Reshaping an Antibody Interface on a MoaD/ThiS Family Protein

A phenylalanine in a surface loop gives this site its character. It offers a binder a greasy aromatic ring, yet arginines lie close by in the sequence and at the interface, so an antibody here has to satisfy both oil and positive charge. The target is a bacterial MoaD/ThiS family protein, a family of small proteins best known as sulfur carriers in cofactor biosynthesis. The binder is an antibody Fv, with a heavy chain (HC) and a light chain (LC).

Target sequence: MNDTVDQTVEVKVELFGRARIAADRREVTVVVPNRAGARDVAAALLESCPELEGLAVLEDGSGLLESYTLNLNGTTFIGESPVPIEPGDTLLLFSSQAGG
Starting binder sequence: VH: DVQLQESGPSLVKPSQTLSLTCSVTGDPSLIDHLSWIRKFPGNRLEYMGYVLDSGVTIYNPSLKSRISITRDTSKNQYYLDLNSVTTEDTATYYCANDDLDYWGQGTLVTVSA VL: DIVLTQSPATLSVTPGNSVSLSCRASQSVYENLHWYQQKSHESPRLLIKYTSTLESGIPSRFSGSGSGTDFTLSINSVETEDFGMYFCQQDEYLPPTFGGGTKLEIK

Modelled complex:
């Protein structure tokens, strides 16, 4: 049995623009791997907030729509490459003029 | 019910740091995130940035190297520091909640030699 | 940044008449366009959120319409307390941005 189970972390995602409207709240809590990329966060968002389907999150949960950007703690953009996510971190989901 | 009030110096010299305080009284649970907005002479409004209840900040890229927004939740106070000011930073400065439906009264800061 | 262009810059009206104020966005902001009123020596006051939703406590003579890039604030039967500045604001894209304002004044 593999004794190294990937840790997950509960993290807040702050929503902006149409995502905030669709979710009817400023933030949602999701569970992601402790190293997560945009695809991991998109899947977690779809599970926790299905209202984002076809809006910020692709219908199949495979990623974010091109016009959406994900940022960790206001400092680090999250793309394809996973980054460490720790308890107490905040993710920011917002629209950008240049897709992600 | 919540009240917001800005305080700080009304006159700052060029190249100095502009420092303001936003004090929250009443029900602080109505303030999840605190925003700073300024209104220039000529009625142009600019969203400067905000701080989340977690301490995470989001700044207008136009100010990114000069702005710092911080908070002290035990005092229900929020702070704006704007470094290296010029006369173009002369404006009325407001704090407001995230939804921009509660605003402070505003404080005029003049940057002049 | 998203540029919001408000027109006219100044609108003179006799109380009792109706007016429309325009806000155009440099690209679509969908329905994420809000309207504020600011009277002399006061802070901005939210009137309309999300294009057309009237904020609690705002008189029904105010209404909003539009979508995408073209938005209108309408005031039916303007009252003397309505004179002042009106701003549109978008928050679909960061940073949020404001229009340059329309001054509503007595004719």
């Amino acid at each position: 049995m593999n004794d190294t189970v990937d840790q997950t972390v509960e993290v807040k995602v702050e929503l902006f623009g149409r995502a905030r409207i669709a979710a009817d709240r400023r933030e949602v809590t999701v569970v992601v791997p402790n190293r997560a990329g945009a695809r991991d966060v998109a899947a977690a968002l779809l599970e926790s907030c299905p209202e984002l389907e076809g809006l910020a999150v692709l219908e199949d949960g495979s990623g974010l729509l091109e016009s959406y950007t994900l940022n960790l703690n206001g400092t680090t953009f999250i793309g394809e490459s996973p980054v460490p996510i720790e308890p107490g971190d905040t993710l920011l989901l917002f629209s950008s003029q240049a897709g992600g | 019910d919540v009240q917001l009030q800005e305080s700080g110096p009304s006159l700052v010299k060029p190249s100095q740091t502009l420092s303001l305080t936003c004090s929250v009284t009443g029900d602080p649970s109505l303030i999840d995130h605190l925003s700073w907005i300024r209104k220039f002479p000529g009625n142009r409004l600019e969203y400067m940035g905000y701080v989340l209840d977690s301490g995470v900040t989001i700044y207008n890229p136009s100010l990114k190297s000069r702005i710092s927004i911080t908070r002290d939740t035990s005092k229900n106070q929020y702070y704006l520091d704007l470094n290296s000011v010029t006369t173009e930073d002369t404006a009325t400065y407001y704090c407001a909640n995230d939804d921009l439906d509660y605003w402070g009264q505003g404080t005029l800061v003049t940057v002049s030699a | 940044d998203i540029v919001l262009t408000q027109s006219p810059a100044t609108l003179s009206v006799t109380p009792g008449n109706s007016v429309s104020l325009s806000c155009r966005a440099s690209q679509s902001v969908y329905e994420n366009l809000h309207w504020y009123q600011q009277k002399s020596h006061e802070s901005p006051r939210l009137l309309i959120k999300y294009t057309s939703t009237l904020e609690s406590g705002i008189p029904s003579r105010f209404s909003g319409s539009g979508s995408g890039t073209d938005f209108t604030l309408s005031i039916n039967s303007v009252e003397t307390e309505d004179f002042g500045m009106y701003f549109c604001q978008q928050d679909e894209y960061l940073p949020p941005t404001f229009g340059g304002g329309t001054k509503l004044e007595i004719k």

Residues are numbered sequentially along each chain as shown. Binder residues always carry the label HC or LC; residues without a label belong to the target. The structures are computed models, and every effect on binding described here comes from a calculation on them, not from an experiment.

The phenylalanine is Phe16. In the starting design, HC Tyr50, HC Ile58 and LC Leu94 pack against it. Around it, HC Asp98 forms salt bridges with Arg20 and Arg26, HC Asp32 pairs with Arg26, and LC Glu92 pairs with Arg18. LC Tyr93 covers the strand end at Ser95, Ser96 and Gln97. Each variant below is compared with the parent, the strongest predicted binder so far, and replaces it only if its own predicted binding is stronger.

The first variant has glutamine in place of HC His33 and aspartate in place of LC Tyr93. It is predicted to bind much more weakly, so the parent stays. In the parent, HC His33 hydrogen-bonds to Glu14 and packs on it, while LC Tyr93 lies over Ser95, Ser96 and Gln97. The model finds no reliable placement for the variant, so its new contacts cannot be read. Losing the broad tyrosine ring at LC 93 may contribute, though the two changes are not separated.

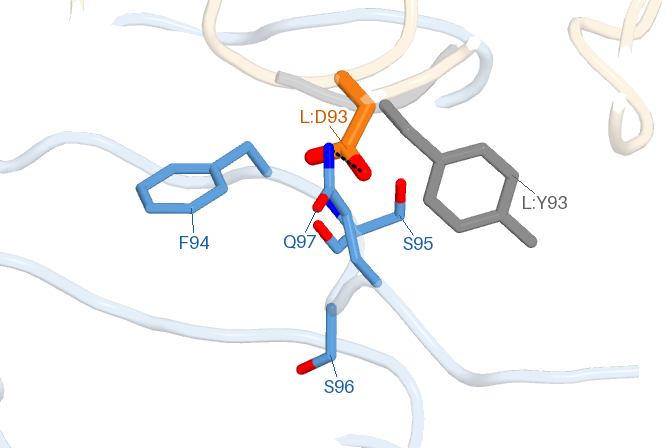
Close-up of aspartate in place of LC Tyr93, near Phe94, Ser95, Ser96 and Gln97, with the old side chain gray, the new one orange and the target's residues blue. In every panel, a dashed line is a polar contact in that particular model; some don't hold up in repeat predictions, and the text doesn't count them.

The next variant puts lysine in place of LC Tyr30 and isoleucine in place of LC Tyr50. The pair is predicted to be strongly deleterious, and the parent is kept. LC Tyr30 packs on Arg18 and LC Tyr50 on Ile21, but the variant's own pose is too uncertain to show what replaces these contacts. Lysine would bring a second positive charge towards Arg18, a likely source of repulsion.

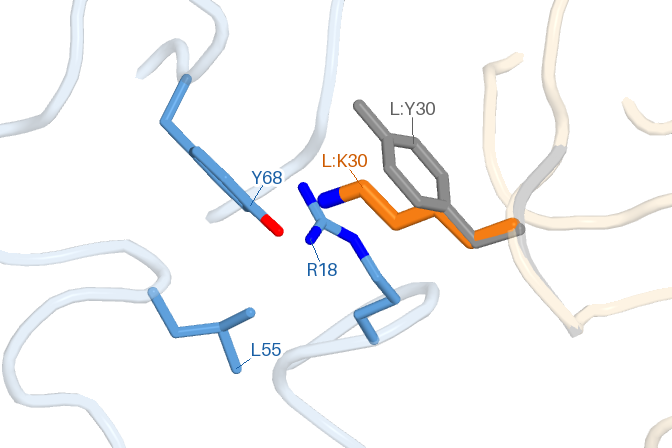
Close-up of lysine in place of LC Tyr30, laid onto the earlier design's pose, with Arg18, Leu55 and Tyr68.

On the heavy chain, tryptophan now stands in place of HC Leu52 and glutamate in place of HC Asp53. Predicted binding is far weaker, and the parent is unchanged. HC Leu52 packs on Glu14, and HC Asp53 sits uncomfortably near the like-charged Glu27. Glutamate keeps that negative charge, while tryptophan is much bulkier than leucine and may not fit. With no dependable pose for the variant, this remains a guess.

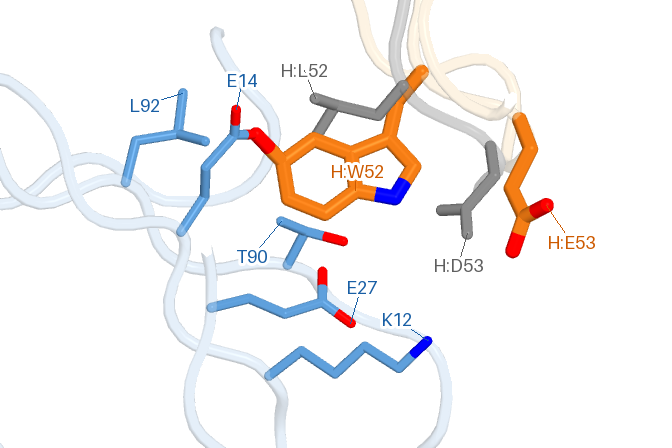
Close-up of tryptophan in place of HC Leu52 and glutamate in place of HC Asp53, with Lys12, Glu14, Glu27, Thr90 and Leu92.

Another variant carries threonine in place of LC Asn32 and tryptophan in place of LC Tyr93. It is predicted to weaken binding, and the parent stands. The contacts do not explain why. LC Thr32 still packs on Gly17, as asparagine does, and LC Trp93 keeps Ser95, Ser96 and Gln97 while adding Ala98. Extra reach at the strand end evidently does not guarantee a better prediction.

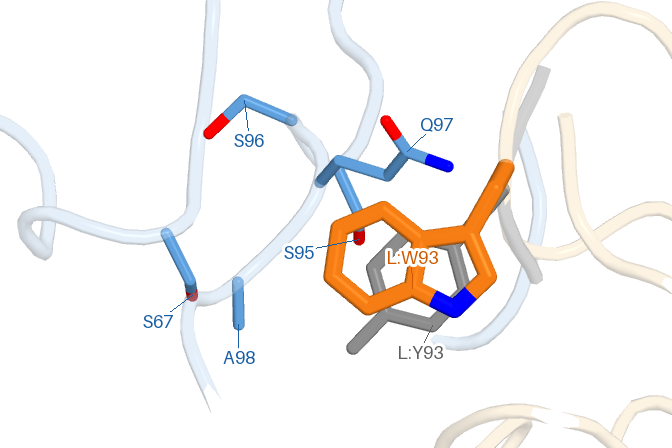
Close-up of tryptophan in place of LC Tyr93, with Ser67, Ser95, Ser96, Gln97 and Ala98.

Two neighbours change next: tyrosine in place of LC Glu92 and threonine in place of LC Tyr93. The variant is predicted to bind far more weakly, leaving the parent as it was. LC Glu92 does a great deal in the parent: it forms a salt bridge with Arg18, its side chain hydrogen-bonds to the backbone of Arg18, and it also hydrogen-bonds to Ser95. Tyrosine has no negative charge with which to answer the arginine, which probably hurts. The variant's pose is unreliable, and threonine's share of the loss is unknown.

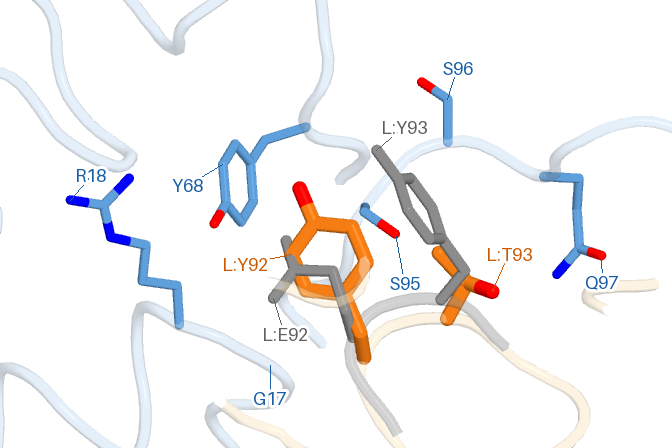
Close-up of tyrosine in place of LC Glu92 and threonine in place of LC Tyr93, with Gly17, Arg18, Tyr68, Ser95, Ser96 and Gln97.

Consider proline in place of HC Thr57 together with leucine in place of LC Asn32. This combination is predicted to strengthen binding and becomes the new parent. LC Leu32 keeps the packing on Gly17 and adds Ile21, a nonpolar partner that suits leucine better than asparagine. HC Pro57 makes only the same slight contact with Gly74 as threonine did. Elsewhere LC Ile2 loses its packing on Gln97 and LC Glu92 its packing on Ser95. The leucine offers the clearer explanation, but proline's share cannot be ruled out.

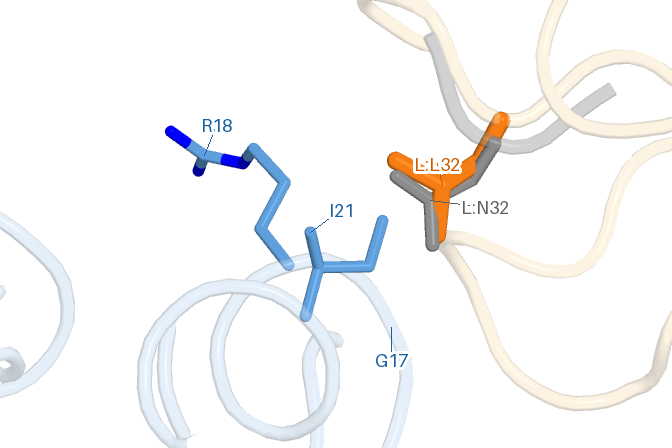
Close-up of leucine in place of LC Asn32, with Gly17, Arg18 and Ile21.

In the following variant, tyrosine takes the place of LC Glu92 and isoleucine that of LC Leu94. It is predicted to be strongly deleterious, so the parent is retained. LC Glu92 still holds Arg18 by charge and hydrogen bonding, and LC Leu94 packs on Phe16 and Phe94 while its backbone hydrogen-bonds with the backbone of Ser95. No trustworthy pose emerges for the variant. Loss of the negative charge facing Arg18 is again a plausible cause, with the effect of isoleucine unresolved.

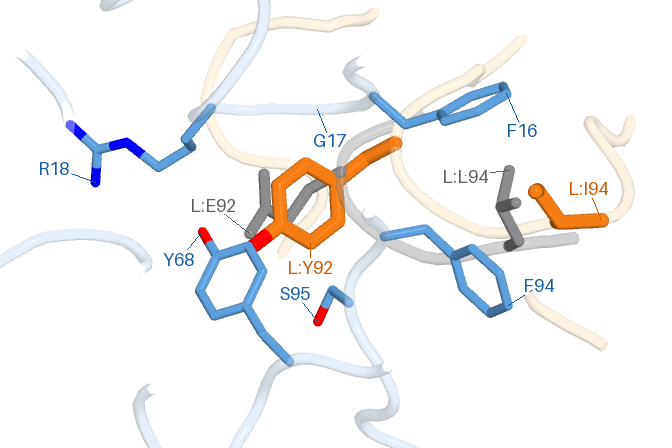
Close-up of tyrosine in place of LC Glu92 and isoleucine in place of LC Leu94, with Phe16, Gly17, Arg18, Tyr68, Phe94 and Ser95.

Leucine in place of HC Val56 is now joined by threonine in place of LC Glu92. Predicted binding is much weaker, and the parent does not change. HC Val56 packs on Asn73, at some remove from the arginine that LC Glu92 engages. Threonine is polar but uncharged, so it cannot restore the salt bridge with Arg18. That may matter more than one extra carbon at HC 56, but the variant's uncertain placement leaves the question open.

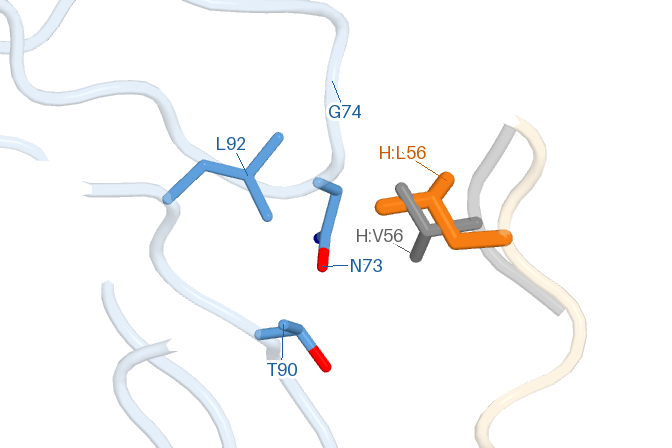
Close-up of leucine in place of HC Val56, with Asn73, Gly74, Thr90 and Leu92.

Isoleucine in place of LC Gln27 and glycine in place of LC Leu32 make up the next variant. It is predicted to bind more weakly, and the parent holds. LC Gly32 has no lasting contact with the target, whereas LC Leu32 packs on Gly17 and Ile21; glycine simply lacks the side chain to fill that space. LC Ile27 touches Gln97 only lightly, much as glutamine touched Ala98. LC Ile2 regains its packing on Gln97, but LC Tyr30 loses a hydrogen bond to Arg18.

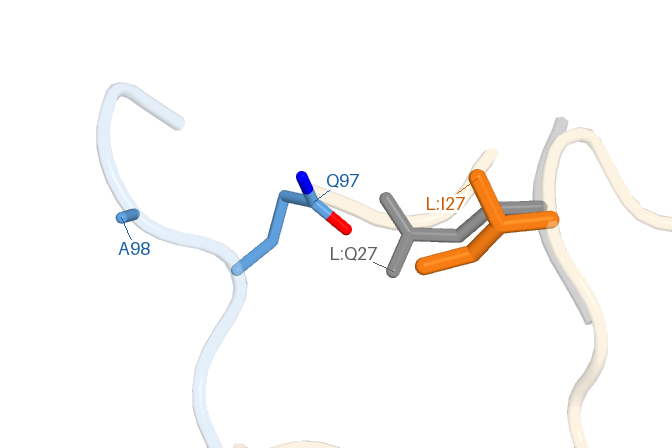
Close-up of isoleucine in place of LC Gln27, with Gln97 and Ala98.

Attention returns to the heavy chain, with phenylalanine in place of HC Tyr50 and tyrosine in place of HC Asp98. The variant is predicted to bind more tightly and becomes the parent. HC Phe50 still packs on Phe16. HC Tyr98 gives up the aspartate's salt bridges with Arg20 and Arg26 but packs on Phe16 and Arg20. An aromatic ring can suit both of those neighbours, which may outweigh the lost charge pairing. HC Leu52 also gains Leu92, and HC Asp53 is no longer close to Glu27, though HC His33 loses its hydrogen bond to Glu14. The two changes share the credit.

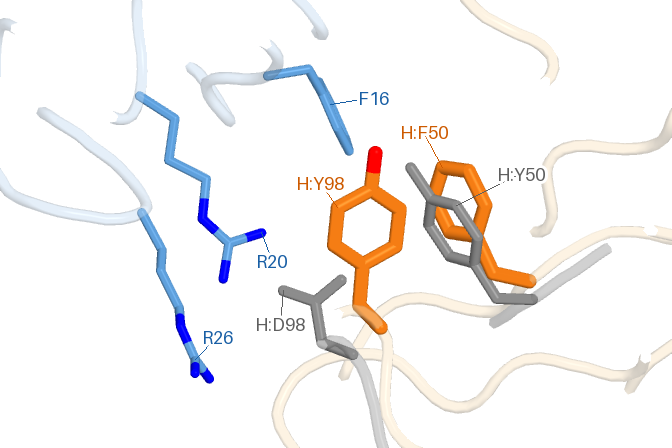
Close-up of tyrosine in place of HC Asp98 and phenylalanine in place of HC Tyr50, with Phe16, Arg20 and Arg26.

A further variant has tryptophan in place of HC His33 and arginine in place of HC Phe50. It is predicted to be strongly deleterious; the parent remains. HC His33 now packs on Phe16, but HC Trp33 turns to Glu14 and Arg26. HC Arg50 makes only glancing contact with Phe16, where phenylalanine packed firmly. A charged side chain is a poor replacement for an aromatic ring against Phe16, which probably accounts for part of the loss. HC Ile58 picks up Phe16, while HC Leu52 loses Leu92.

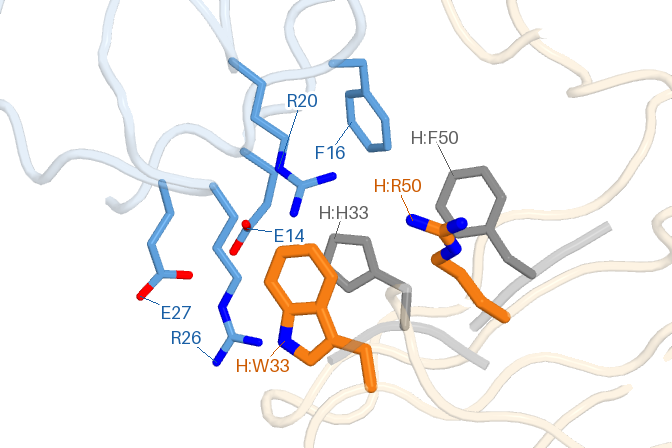
Close-up of tryptophan in place of HC His33 and arginine in place of HC Phe50, with Glu14, Phe16, Arg20, Arg26 and Glu27.

On the light chain, glycine replaces LC Tyr30 and aspartate replaces LC Leu32. The variant is predicted to weaken binding greatly, and the parent is kept. LC Tyr30 packs on Arg18 and hydrogen-bonds to it, while LC Leu32 packs on Gly17, Arg18 and Ile21. The model gives no secure pose for the replacements. Both remove nonpolar surface from this patch, a reasonable explanation for the drop, though their effects cannot be told apart.

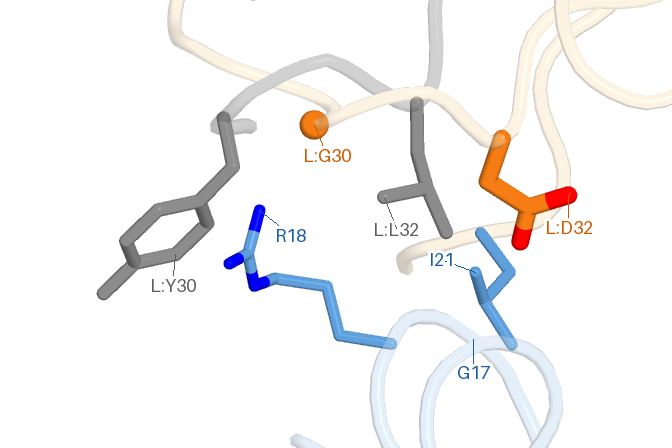
Close-up of aspartate in place of LC Leu32 and glycine in place of LC Tyr30, with Gly17, Arg18 and Ile21.

Now asparagine stands in place of HC Leu52 and tyrosine in place of LC Leu32. Predicted binding is far weaker, so the parent stays. HC Asn52 packs on Glu14 and hydrogen-bonds to it, but loses the nonpolar contact with Leu92. LC Tyr32 keeps Arg18 and Ile21 but not Gly17. HC His33 regains its hydrogen bond to Glu14 and HC Phe50 reaches Leu92, while HC Asp99 loses a salt bridge with Arg20. The new polar contacts seem not to repay what is lost.

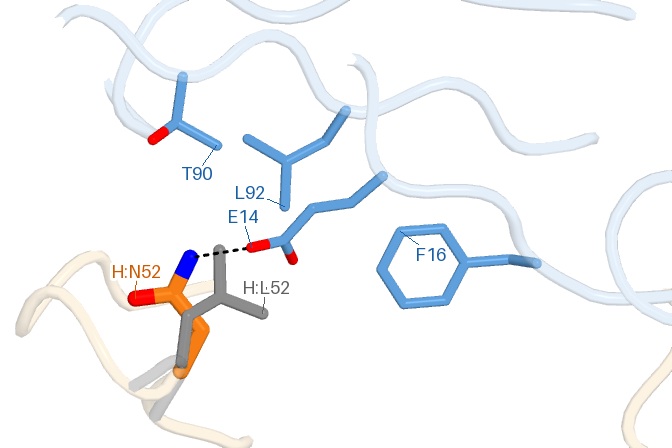
Close-up of asparagine in place of HC Leu52, with Glu14, Phe16, Thr90 and Leu92.

Tryptophan in place of LC Tyr30 comes with tyrosine in place of LC Asp91. This variant is predicted to be deleterious, and the parent is unchanged. LC Trp30 still packs on Arg18 but lacks the tyrosine's hydrogen bond to it, a likely part of the cost. LC Tyr91 brushes Gly17 no more closely than aspartate did. LC Glu92 gains a hydrogen bond to Tyr68 and packing on Ser95, yet these do not rescue the prediction.

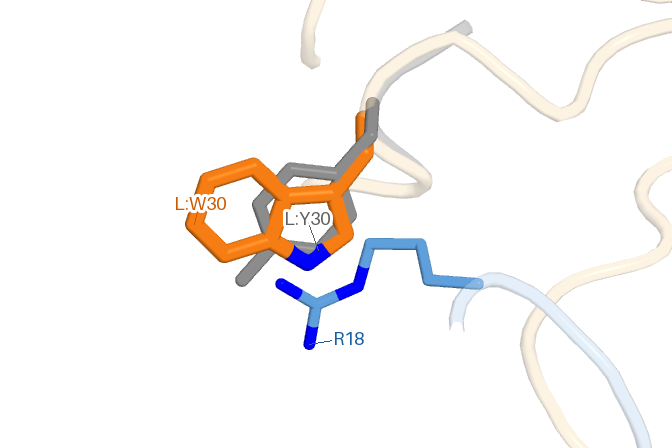
Close-up of tryptophan in place of LC Tyr30, with Arg18.

The next pair is phenylalanine in place of HC Leu52 and methionine in place of LC Leu32. It is predicted to weaken binding, and the parent is retained. Contacts alone would suggest otherwise: HC Phe52 keeps Glu14 and Leu92 and adds Phe16, while LC Met32 keeps Gly17, Arg18 and Ile21. The reason for the loss is not visible in them.

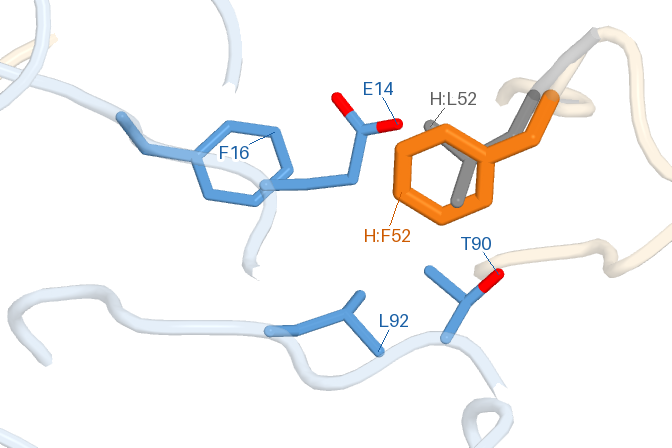
Close-up of phenylalanine in place of HC Leu52, with Glu14, Phe16, Thr90 and Leu92.

Threonine in place of HC Ser54 is paired with tyrosine in place of HC Ile58. Predicted binding is stronger, and this variant becomes the parent. HC Tyr58 packs on Phe94 instead of Leu92, and the match of two aromatic rings may favor it. HC Thr54 only grazes Thr90, as serine did. The variant succeeds despite losing the packing of HC Leu52 on Leu92, the salt bridge of HC Asp99 with Arg20 and the hydrogen bond of LC Glu92 to Ser95. The tyrosine is the likelier contributor, but it was not tested alone.

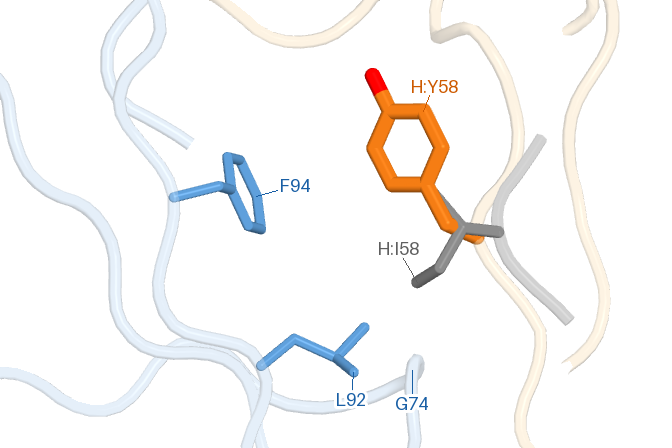
Close-up of tyrosine in place of HC Ile58, with Gly74, Leu92 and Phe94.

Phenylalanine in place of LC Leu32 and aspartate in place of LC Tyr93 form another variant. It is predicted to bind more weakly, and the parent stays. LC Phe32 keeps Gly17, Arg18 and Ile21. LC Asp93 still packs on Ser95 and Ser96, and adds hydrogen bonds to Ser95 and, through its side chain, to the backbone of Gln97. Those polar gains may not make up for the lost tyrosine ring. LC Tyr50 also loses its packing on Ile21.

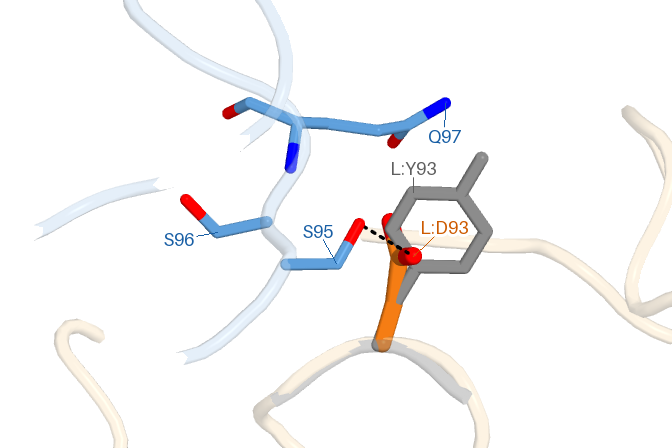
Close-up of aspartate in place of LC Tyr93, with Ser95, Ser96 and Gln97.

Isoleucine in place of HC Pro57 is combined with phenylalanine in place of LC Tyr30. The variant is predicted to be deleterious, and the parent is kept. LC Phe30 still packs on Arg18 but, without a hydroxyl group, cannot keep the hydrogen bond, which may explain the loss. HC Ile57 makes the same light contacts with Asn73, Gly74 and Leu92 as proline. A regained salt bridge between HC Asp99 and Arg20 is not enough to compensate.

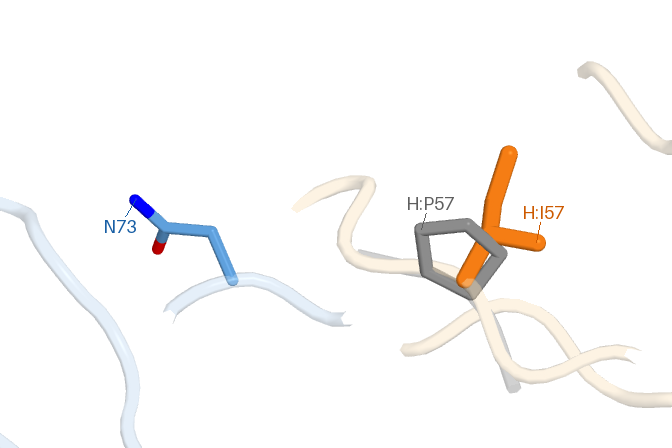
Close-up of isoleucine in place of HC Pro57, with Asn73.

The strongest predicted binder overall is therefore the variant that introduced HC Thr54 and HC Tyr58. It also carries HC Phe50, HC Pro57, HC Tyr98 and LC Leu32, and its predicted binding is far stronger than that of the starting design.

Final binder sequence: VH: DVQLQESGPSLVKPSQTLSLTCSVTGDPSLIDHLSWIRKFPGNRLEYMGFVLDTGVPYYNPSLKSRISITRDTSKNQYYLDLNSVTTEDTATYYCANYDLDYWGQGTLVTVSA VL: DIVLTQSPATLSVTPGNSVSLSCRASQSVYELLHWYQQKSHESPRLLIKYTSTLESGIPSRFSGSGSGTDFTLSINSVETEDFGMYFCQQDEYLPPTFGGGTKLEIK

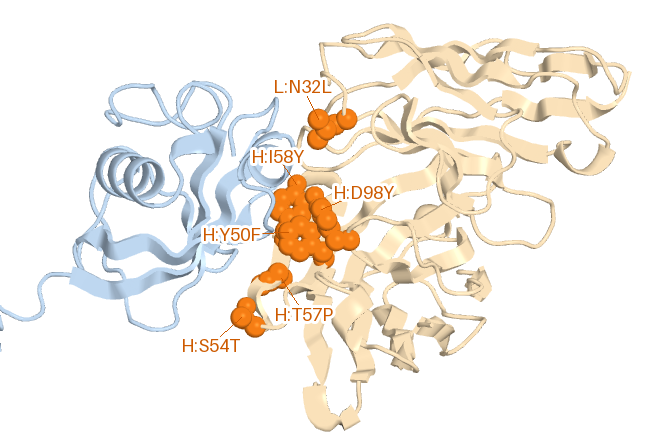
The whole final complex, with the target pale blue, the binder pale orange and the side chains that differ from the start shown as orange spheres.

What this target wants, according to the predictions, is an aromatic and nonpolar center with well-placed charge around it. Phe16 favors aromatic partners: HC Phe50 and HC Tyr98 pack on it in the final model, beside HC His33 and LC Leu94. HC Tyr58 extends this surface to Phe94. Arginine at HC 50 is best avoided, although it was tried only alongside a change at HC His33.

Arg18 calls for a negative charge at LC 92. Tyrosine and threonine there both accompany large predicted losses, always with a second change present. LC Tyr30 complements that glutamate by packing on Arg18 and hydrogen-bonding to it; lysine, glycine, tryptophan and phenylalanine all appear in weaker variants. In the final model, HC Asp32 pairs with Arg20 and Arg26, and HC Asp53 with Arg26, so negative charge remains useful at the heavy chain's edge even with tyrosine at HC 98.

Size matters as well as polarity. Leucine is the favored choice at LC 32, beside Gly17 and Ile21, and no replacement tried there improves the prediction, whether smaller, charged or aromatic. Leucine is also favored at HC 52, where tryptophan, phenylalanine and asparagine all appear in weaker variants. At LC 93, tyrosine suits the strand end better than aspartate, threonine or tryptophan. Because every variant combines two changes, these are preferences for whole combinations as much as for single residues. The predictions favor keeping these anchors and judging a new contact by what it costs elsewhere, since several variants gain contacts and still lose predicted affinity.